# Editing a minibinder against a halobacterial ArsR regulator

A glutamate, flanked by a phenylalanine and a leucine, puts a negative charge in the middle of a strand of the target, an ArsR family transcriptional regulator from Halobacteria. That strand and the helices beside it form the site for a 78-residue minibinder.

Target sequence: MSDNAVSEEPDVADVVGLLDDEHVRSILVATSAEPLSAKELGEHCDLSVSSIYRRVDELCDCALLAERTRPRRDGHHETVYVSTLDRFELTIRDGELDWTIDRTESDPADELSRMWGQL

Starting binder: KKKLYIYFDVVNEETGKKYRFAAILGEAEPPPGFTLEELERRAEEALKYPPKDPKERSIISKFLKILFRIVLKLLKKQ

Backbone model:
Amino acid sequence: MSDNAVSEEPDVADVVGLLDDEHVRSILVATSAEPLSAKELGEHCDLSVSSIYRRVDELCDCALLAERTRPRRDGHHETVYVSTLDRFELTIRDGELDWTIDRTESDPADELSRMWGQL
Amino acid sequence: KKKLYIYFDVVNEETGKKYRFAAILGEAEPPPGFTLEELERRAEEALKYPPKDPKERSIISKFLKILFRIVLKLLKKQ
């Protein structure tokens, strides 16, 4: 069975395929420093917002980005993205491929506590 | 500042040899042990006994290209 039921781990081929894209690598680096909106990522990476959305959708599907909500000055909320990827390891052990992905856990309760602490 | 690490490891249990390459995405500094010669040597060792699955071989090949590209960019900035 290639997929352990309820596993959140992405397919290693998908992760490597994403990392092959230099813009994906730029998005991951930028969002590791601070949460950024799609508009901010477009400015940071010099990409159209549509090009950013395509990539962040794939990254979120692989659990390499997390969506968060950030209040705006006009009282509305906007979606921001933050990299959850701390470390990616690919290992060849005696002709077998292994991998591990270390992530920062994003707990909704943790997020609410953090937001309240800032209010 | 949080840094994203990418590791490529090769482990040969018969000889007890272990190799590790590390890269930091977006980092301008070379990773520890980064030399192109060492990466090539470790890649050759890893590929002496490749996985039998063609999909796994393709993944390894693509990942090595990513690592070489990152390392070459860092070396050009010397």

Every structure here is computed, and every binding outcome is inferred from those structures, not measured.

The binder's first strand pairs with the target's strand from Asp86 to Ile92, while its second helix lies against the target's Val12, Ala13, Val16, Leu19 and Asp20. Each variant is made from the best design so far, called the reference, and compared with it. The starting binder is the first reference.

## 1. K2A+A46T

The binder's Lys2, in a loop, forms a salt bridge with the target's Asp86 and a hydrogen bond to Thr104. Ala46, in the binder's first helix, grazes the target's Ile92. Is K2A+A46T worth making?

Probably not: binding is predicted to fall, and the variant has no reliable placement on the target. Alanine cannot make lysine's polar contacts, a plausible cost, though A46T may contribute.

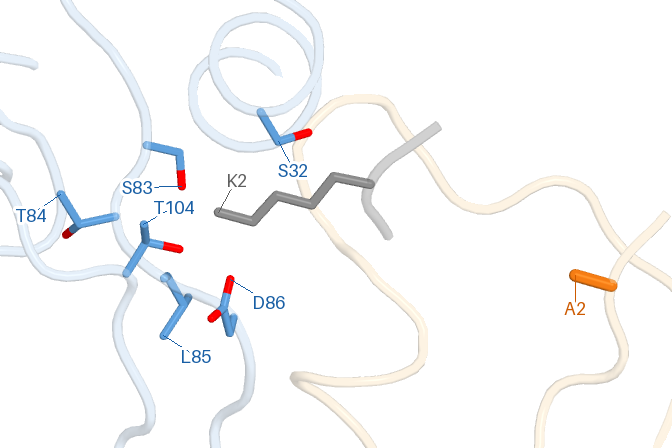
K2A, laid onto the earlier pose near the target's Asp86 and Thr104, with the old side chain gray, the new one orange and target residues blue. Each close-up shows one of several predicted models, with close polar atoms joined by dashes; the discussion ignores those that don't recur across predictions.

## 2. I6V+I59A

The binder's Ile59, in the second helix, rests against the target's Val12, Ala13, Val16 and Leu97. Its strand residue Ile6 just reaches the target's Leu19 and Phe88. Is I6V+I59A better, worse or the same?

Worse, by prediction, with no dependable pose. Both edits remove hydrophobic bulk. I59A probably leaves the larger gap, but the effects are not separated.

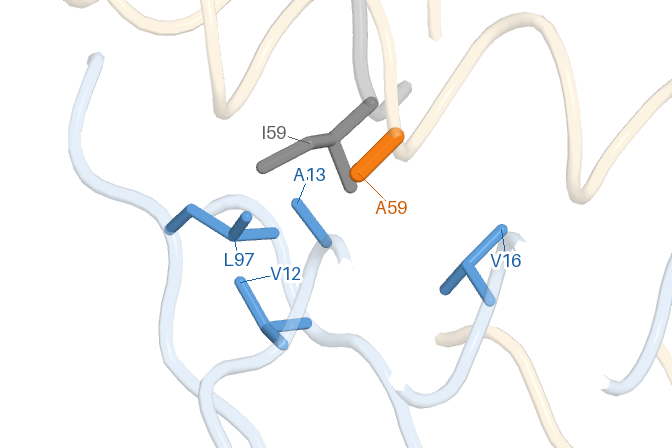
I59A beside the target's Val12, Ala13, Val16 and Leu97.

## 3. R20Q+P51D

Arg20, on the binder's second strand, forms a salt bridge with the target's Glu89, and the binder's loop residue Pro51 lies against the target's Gly95. What does R20Q+P51D do to binding?

It is predicted to impair it, and the docking becomes uncertain. Glutamine gives up the charge pairing, while aspartate frees a constrained loop and adds acid near an acidic surface. Either could be responsible.

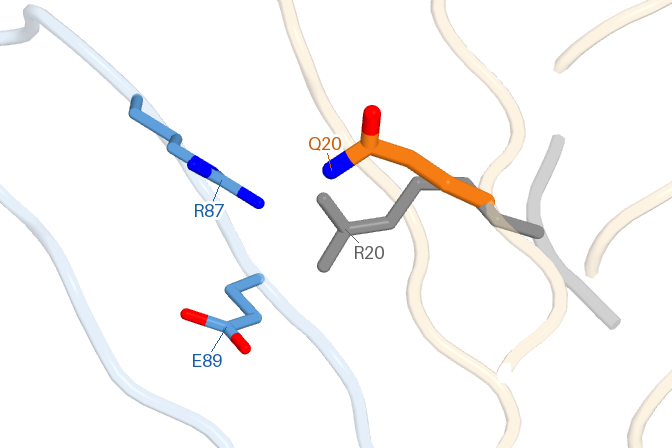
R20Q with the target's Arg87 and Glu89.

## 4. I6V+V10L

On the binder's first strand, Ile6 brushes the target's Leu19 and Phe88, and Val10 brushes Ile92. Does I6V+V10L help or hurt?

It is predicted to hurt, leaving no trustworthy pose. Such light contacts explain little. I6V also appears in variant 2, which casts suspicion on it, but leucine may suit a strand less well than the branched valine it replaces.

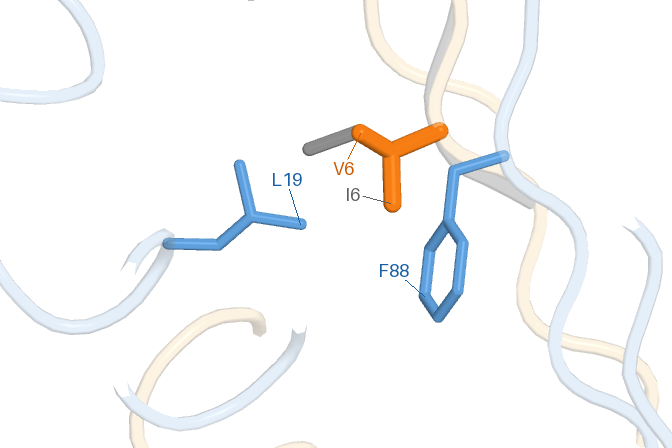
I6V near the target's Leu19 and Phe88.

## 5. I60V

Ile60, in the binder's second helix, packs against the target's Ile92 and Leu97. Does I60V give better affinity than the reference has?

Yes, the predicted affinity is better. Valine keeps both partners. The binder's Glu56 gains a hydrogen bond to the backbone of the target's Leu97, while its Leu4 leaves the target's Ser32. The smaller side chain may let the helix settle more comfortably. I60V is carried forward.

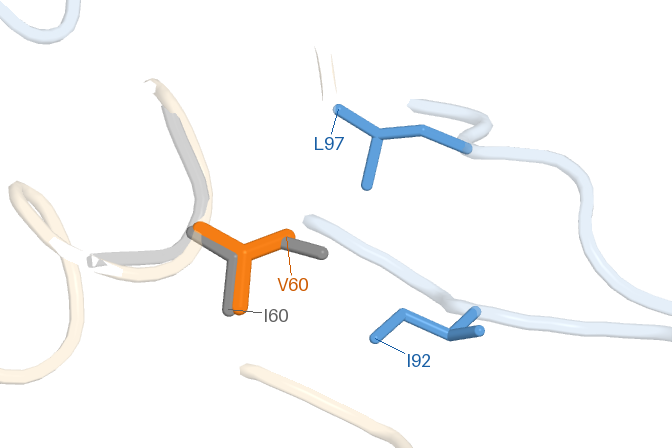
I60V beside the target's Ile92 and Leu97, with the old binder laid onto the new pose.

## 6. K62W

Lys62, in the same binder helix, lies against the target's Val16 and Asp20. Does binding get worse or better with K62W?

Most likely worse, and the prediction no longer settles on a pose. Lysine offers a flexible hydrocarbon stem for the valine and a positive tip near the aspartate. Tryptophan's rigid, uncharged ring probably fits this mixed surface poorly.

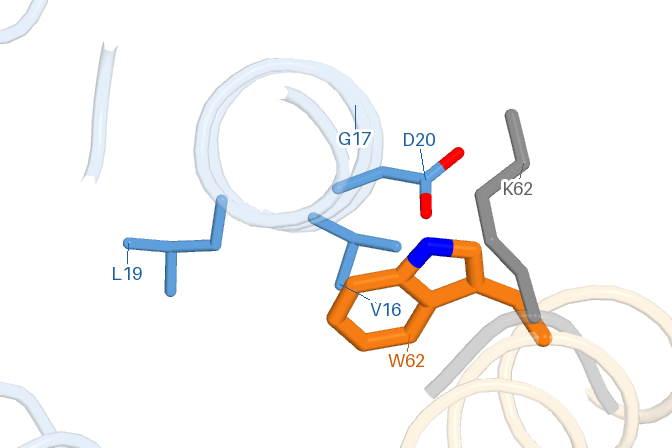
K62W with the target's Val16, Leu19 and Asp20.

## 7. Y5H+F8I

The backbone of the binder's Tyr5 hydrogen-bonds to the target's Asp86 and Phe88. Along the same strand, the binder's Phe8 packs against the target's Leu90 and Ile92. Is Y5H+F8I worthwhile?

Not for binding, as no change is expected. His5 only grazes the target's Asp86 and Ile8 only grazes Phe88, while the binder's Asp9 comes to rest against the target's Glu89. The contacts do not explain why these losses cost so little. The reference stays.

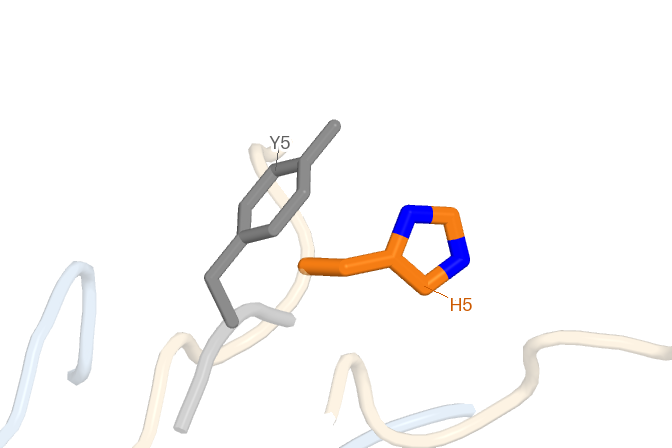
Y5H, with the old binder laid onto the new pose and no target residue close enough to draw.

## 8. K62R

The binder's Lys62 still lies against the target's Val16 and Asp20. Is K62R better, worse or the same?

The same, by prediction. Arginine keeps both contacts and forms a salt bridge with Asp20, and the binder's Glu13 pairs with the target's Arg93. Exposed salt bridges often add little, since water competes for the charges. A long, positive side chain seems sufficient here, and lysine stays.

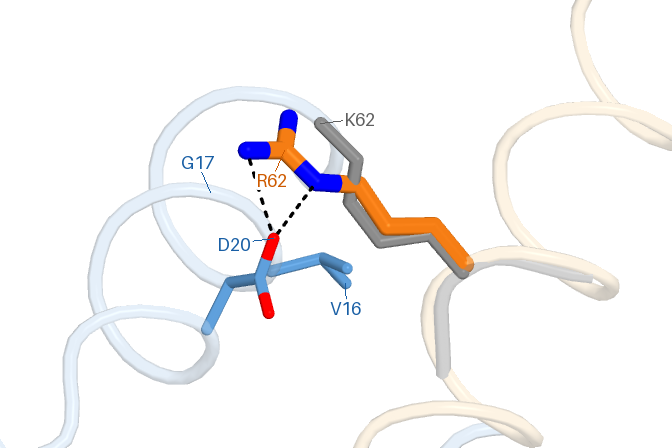
K62R beside the target's Val16 and Asp20.

## 9. D9N+P50F

The binder's Asp9 pairs through its backbone with the target's Leu90 and Ile92 and packs against Thr91, but sits close to the like charge of Glu89. The binder's loop residue Pro50 lightly touches the target's Ile92 and Gly95. What does D9N+P50F do to binding?

It is predicted to enhance it greatly. Asn9 keeps the strand pairing and hydrogen-bonds to the target's Glu89 and Thr91, whereas Phe50 only skims Ile92. The binder's Val11 and Glu13 gain backbone hydrogen bonds with the target's Asp94, and its Leu4 returns to Ser32. Meanwhile the binder's Val10, Lys52 and Glu56 lose contacts with the target's Ile92, Gly95 and Leu97, respectively.

Trading repulsion for a hydrogen bond is an appealing explanation, but neither edit is tested alone. Both are carried forward.

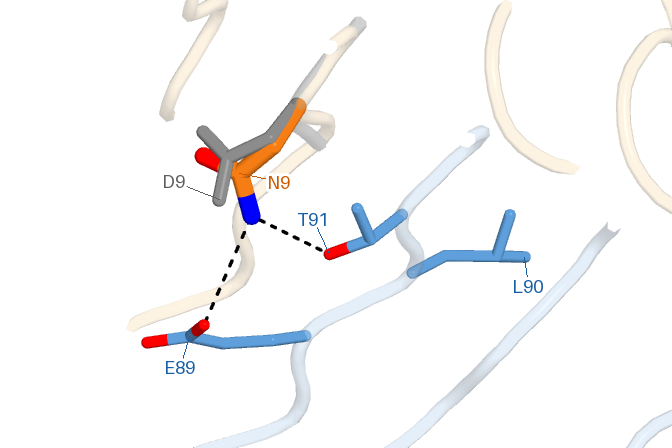
D9N with the target's Glu89, Leu90 and Thr91.

## 10. G26L+K73H

The binder's loop residue Gly26 just reaches the target's Val29, and Lys73, in its second helix, just reaches the target's Glu22. Does G26L+K73H help or hurt?

It is expected to hurt. Leu26 packs against Val29, while His73 makes no lasting contact. The binder's Leu4 shifts from the target's Ser32 to Leu85 and Asp86, and its Ile6 packs against Leu19. The added packing may be outweighed by losing glycine's flexibility or lysine's charge.

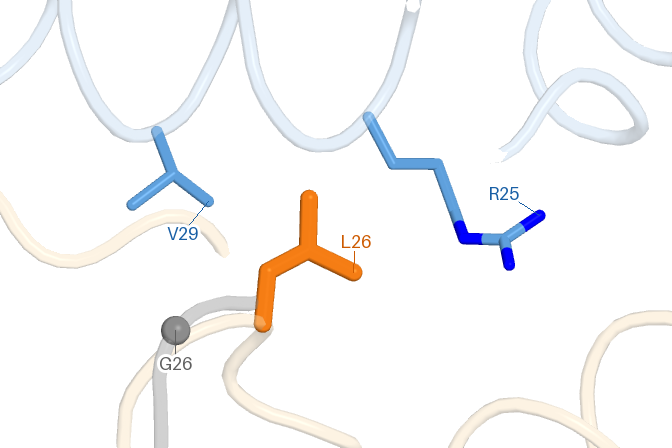
G26L near the target's Arg25 and Val29.

## 11. K2D+E13Y

The binder's Lys2 hydrogen-bonds to the target's Thr104. Its loop residue Glu13 lies against the target's Asp94, making a backbone hydrogen bond despite their like charges. Does K2D+E13Y improve on the reference's affinity?

No, the predicted affinity is far poorer. Asp2 merely brushes the target's Ser32. Tyr13 still packs against Asp94, but both it and the binder's Val11 lose their backbone bonds there. The binder's Leu4 moves from the target's Ser32 to Leu85, and its Leu25 meets Arg25. Both ends of the paired strand appear to loosen, so either edit could matter.

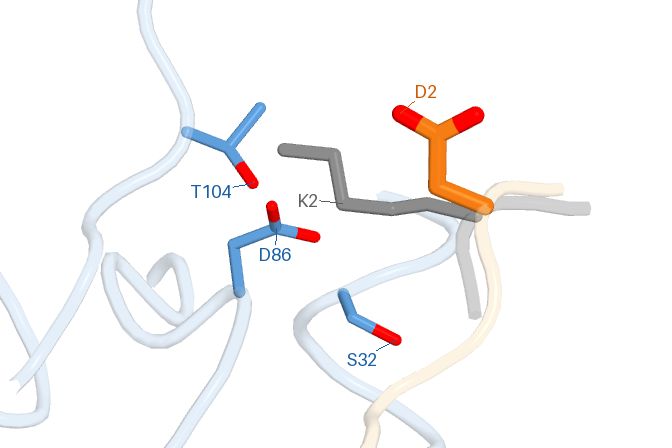
K2D with the target's Ser32, Asp86 and Thr104.

## 12. Y5Q+V10K

The binder's Tyr5 pairs through its backbone with the target's Asp86 and Phe88, and its Val10 grazes the target's Ile92. Does binding get worse or better with Y5Q+V10K?

Worse, according to the prediction. The new residues keep those contacts, yet the binder's Phe8 leaves the target's Leu90, and its Val11 and Glu13 lose their backbone bonds to Asp94. Tyrosine and valine both favor strands, so replacing them may weaken the binder's own sheet.

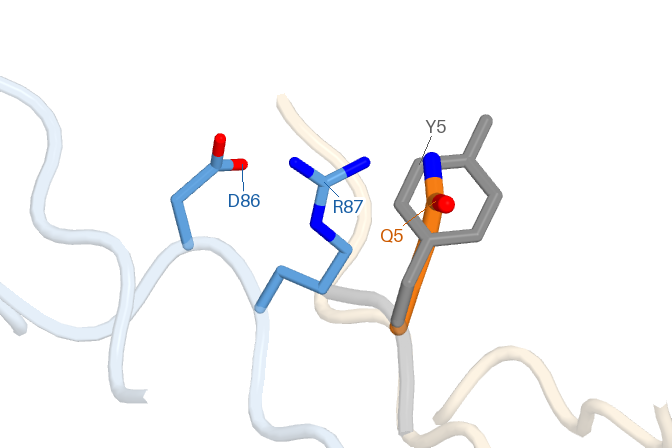
Y5Q beside the target's Asp86 and Arg87.

## 13. N12D+E13T

At the end of the binder's first strand, Asn12 lightly touches the target's Asp94. Glu13 packs against that same acid and bonds to it through the backbone. Is N12D+E13T worth making?

Probably, yes: a gain in binding is predicted. Thr13 keeps the packing and backbone bond, sheds the negative charge and adds a hydrogen bond to Asp94. Asp12, however, brings a like charge back nearby. The small hydroxyl side chain may more than compensate, though its effect is not isolated. Both edits are carried forward.

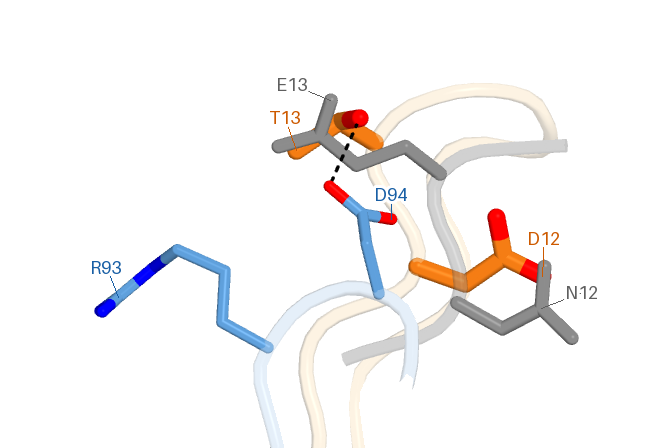
E13T and N12D with the target's Arg93 and Asp94.

## 14. K2S+Y5L

The binder's Lys2 now packs against the target's Ser32 and hydrogen-bonds to Thr104 and the backbone of Leu85. Its Tyr5 still pairs with the target's Asp86 and Phe88. Is K2S+Y5L better, worse or the same?

Far worse, by prediction. Ser2 retains only a faint touch on the target's Asp86. Leu5 keeps the strand pairing and adds packing against Arg87, and the binder's Leu4 gains contact with Leu85. Serine's short reach is the likelier cause, although Y5L cannot be excluded.

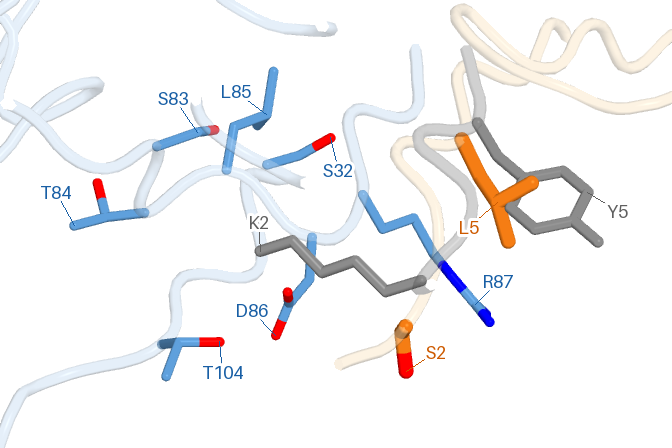
K2S and Y5L near the target's Ser32, Leu85, Asp86, Arg87 and Thr104.

## 15. K2R+K62R

The binder's Lys2 reaches the target's Ser32, Leu85 and Thr104, and its Lys62 rests on the target's Val16. What does K2R+K62R do to binding?

It is predicted to leave it about unchanged. Arg2 hydrogen-bonds to Thr104 and to the backbones of the target's Ser32, Ser83 and Leu85. Arg62 again forms a salt bridge with Asp20. Lysine apparently supplies enough reach and charge at both positions, so the reference stays.

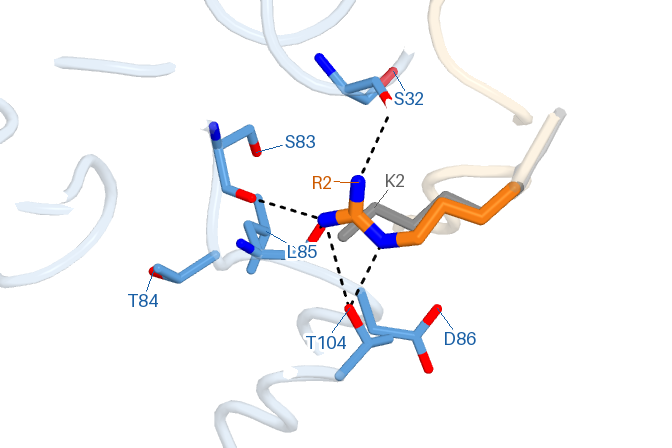
K2R among the target's Ser32, Ser83, Leu85 and Thr104.

## 16. K2R+K52L

The binder's Lys2 contacts the target's Ser32, Leu85 and Thr104, while its loop residue Lys52 has no persistent partner on the target. Does K2R+K52L help or hurt?

It is predicted to hurt badly. Arg2 bonds to the backbones of the target's Ser83 and Leu85 and forms a salt bridge with Asp86. Leu52 skims the target's Ile92 and Gly95, and the binder's Phe50 and Val60 gain packing against Ile92 and Leu97, respectively.

These contacts do not explain the drop. Since variant 15 tolerates K2R, suspicion falls on K52L, which may disturb the loop or remove a useful charge near an acidic target.

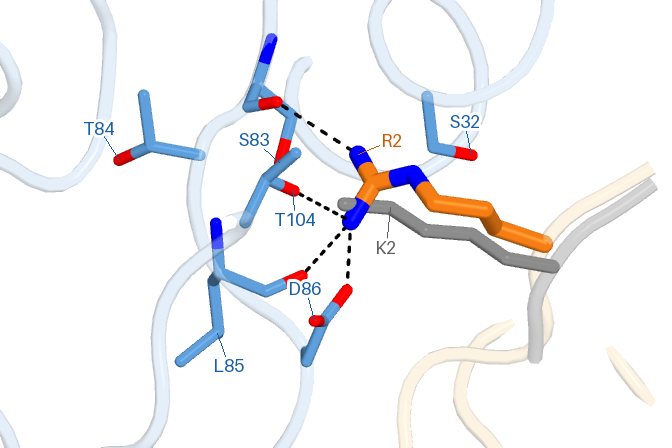
K2R with the target's Ser83, Leu85 and Asp86.

## 17. K2R+F8L

The binder's Lys2 engages the target's Ser32, Leu85 and Thr104, and its Phe8 packs against the target's Ile92. Does K2R+F8L give better affinity than the reference has?

No, the predicted affinity is about equal. Arg2 now only brushes Ser32 and Thr104, and Leu8 packs against the target's Leu90 instead of Ile92. The binder's Val60 takes over from its Ile59 against the target's Leu97. This hydrophobic patch seems to accept more than one arrangement, and the reference stays.

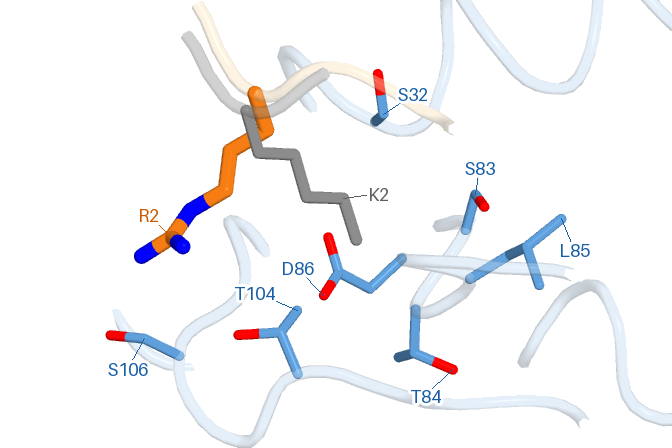
K2R near the target's Ser32 and Thr104.

## What this target wants

The best design is variant 13, which carries D9N+N12D+E13T+P50F+I60V. It has a confidently modelled interface and is predicted to bind far better than the start.

Final binder: KKKLYIYFNVVDTETGKKYRFAAILGEAEPPPGFTLEELERRAEEALKYFPKDPKERSIVSKFLKILFRIVLKLLKKQ

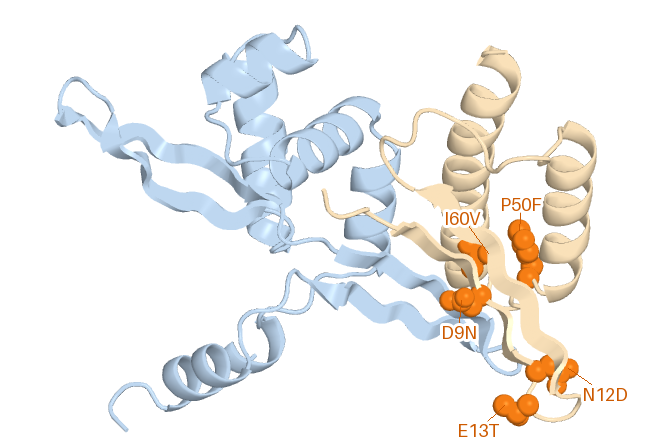
The final complex, with the target pale blue, the binder pale orange and side chains that differ from the start as orange spheres.

The predictions favor a binder strand whose positions 5, 7, 9 and 11 pair with the target's backbone from Asp86 to Asp94. Neutral hydrogen-bonding side chains appear to suit the acids along it: asparagine at binder position 9 for Glu89, and threonine at 13 for Asp94. Each arrives with a second edit, so both preferences are inferences.

Beside the strand, the predictions favor hydrophobic packing. The binder's Ile59, Phe63 and Ile66 cover the target's first helix, with Phe63 also reaching Phe88 and Leu90. Valine is preferred to isoleucine at binder position 60, against the target's Ile92, and position 8 appears to accept smaller hydrophobic residues.

At the edges, long positive side chains are favored: lysine or arginine at binder positions 2 and 62, with the binder's Arg20 and Arg69 pairing with the target's Glu89 and Asp20. Tryptophan at binder position 62 is disfavored. On the weaker evidence of paired edits, the predictions also argue against a short or acidic residue at 2, trimming Ile6 or Ile59, and replacing Val10 or Lys52.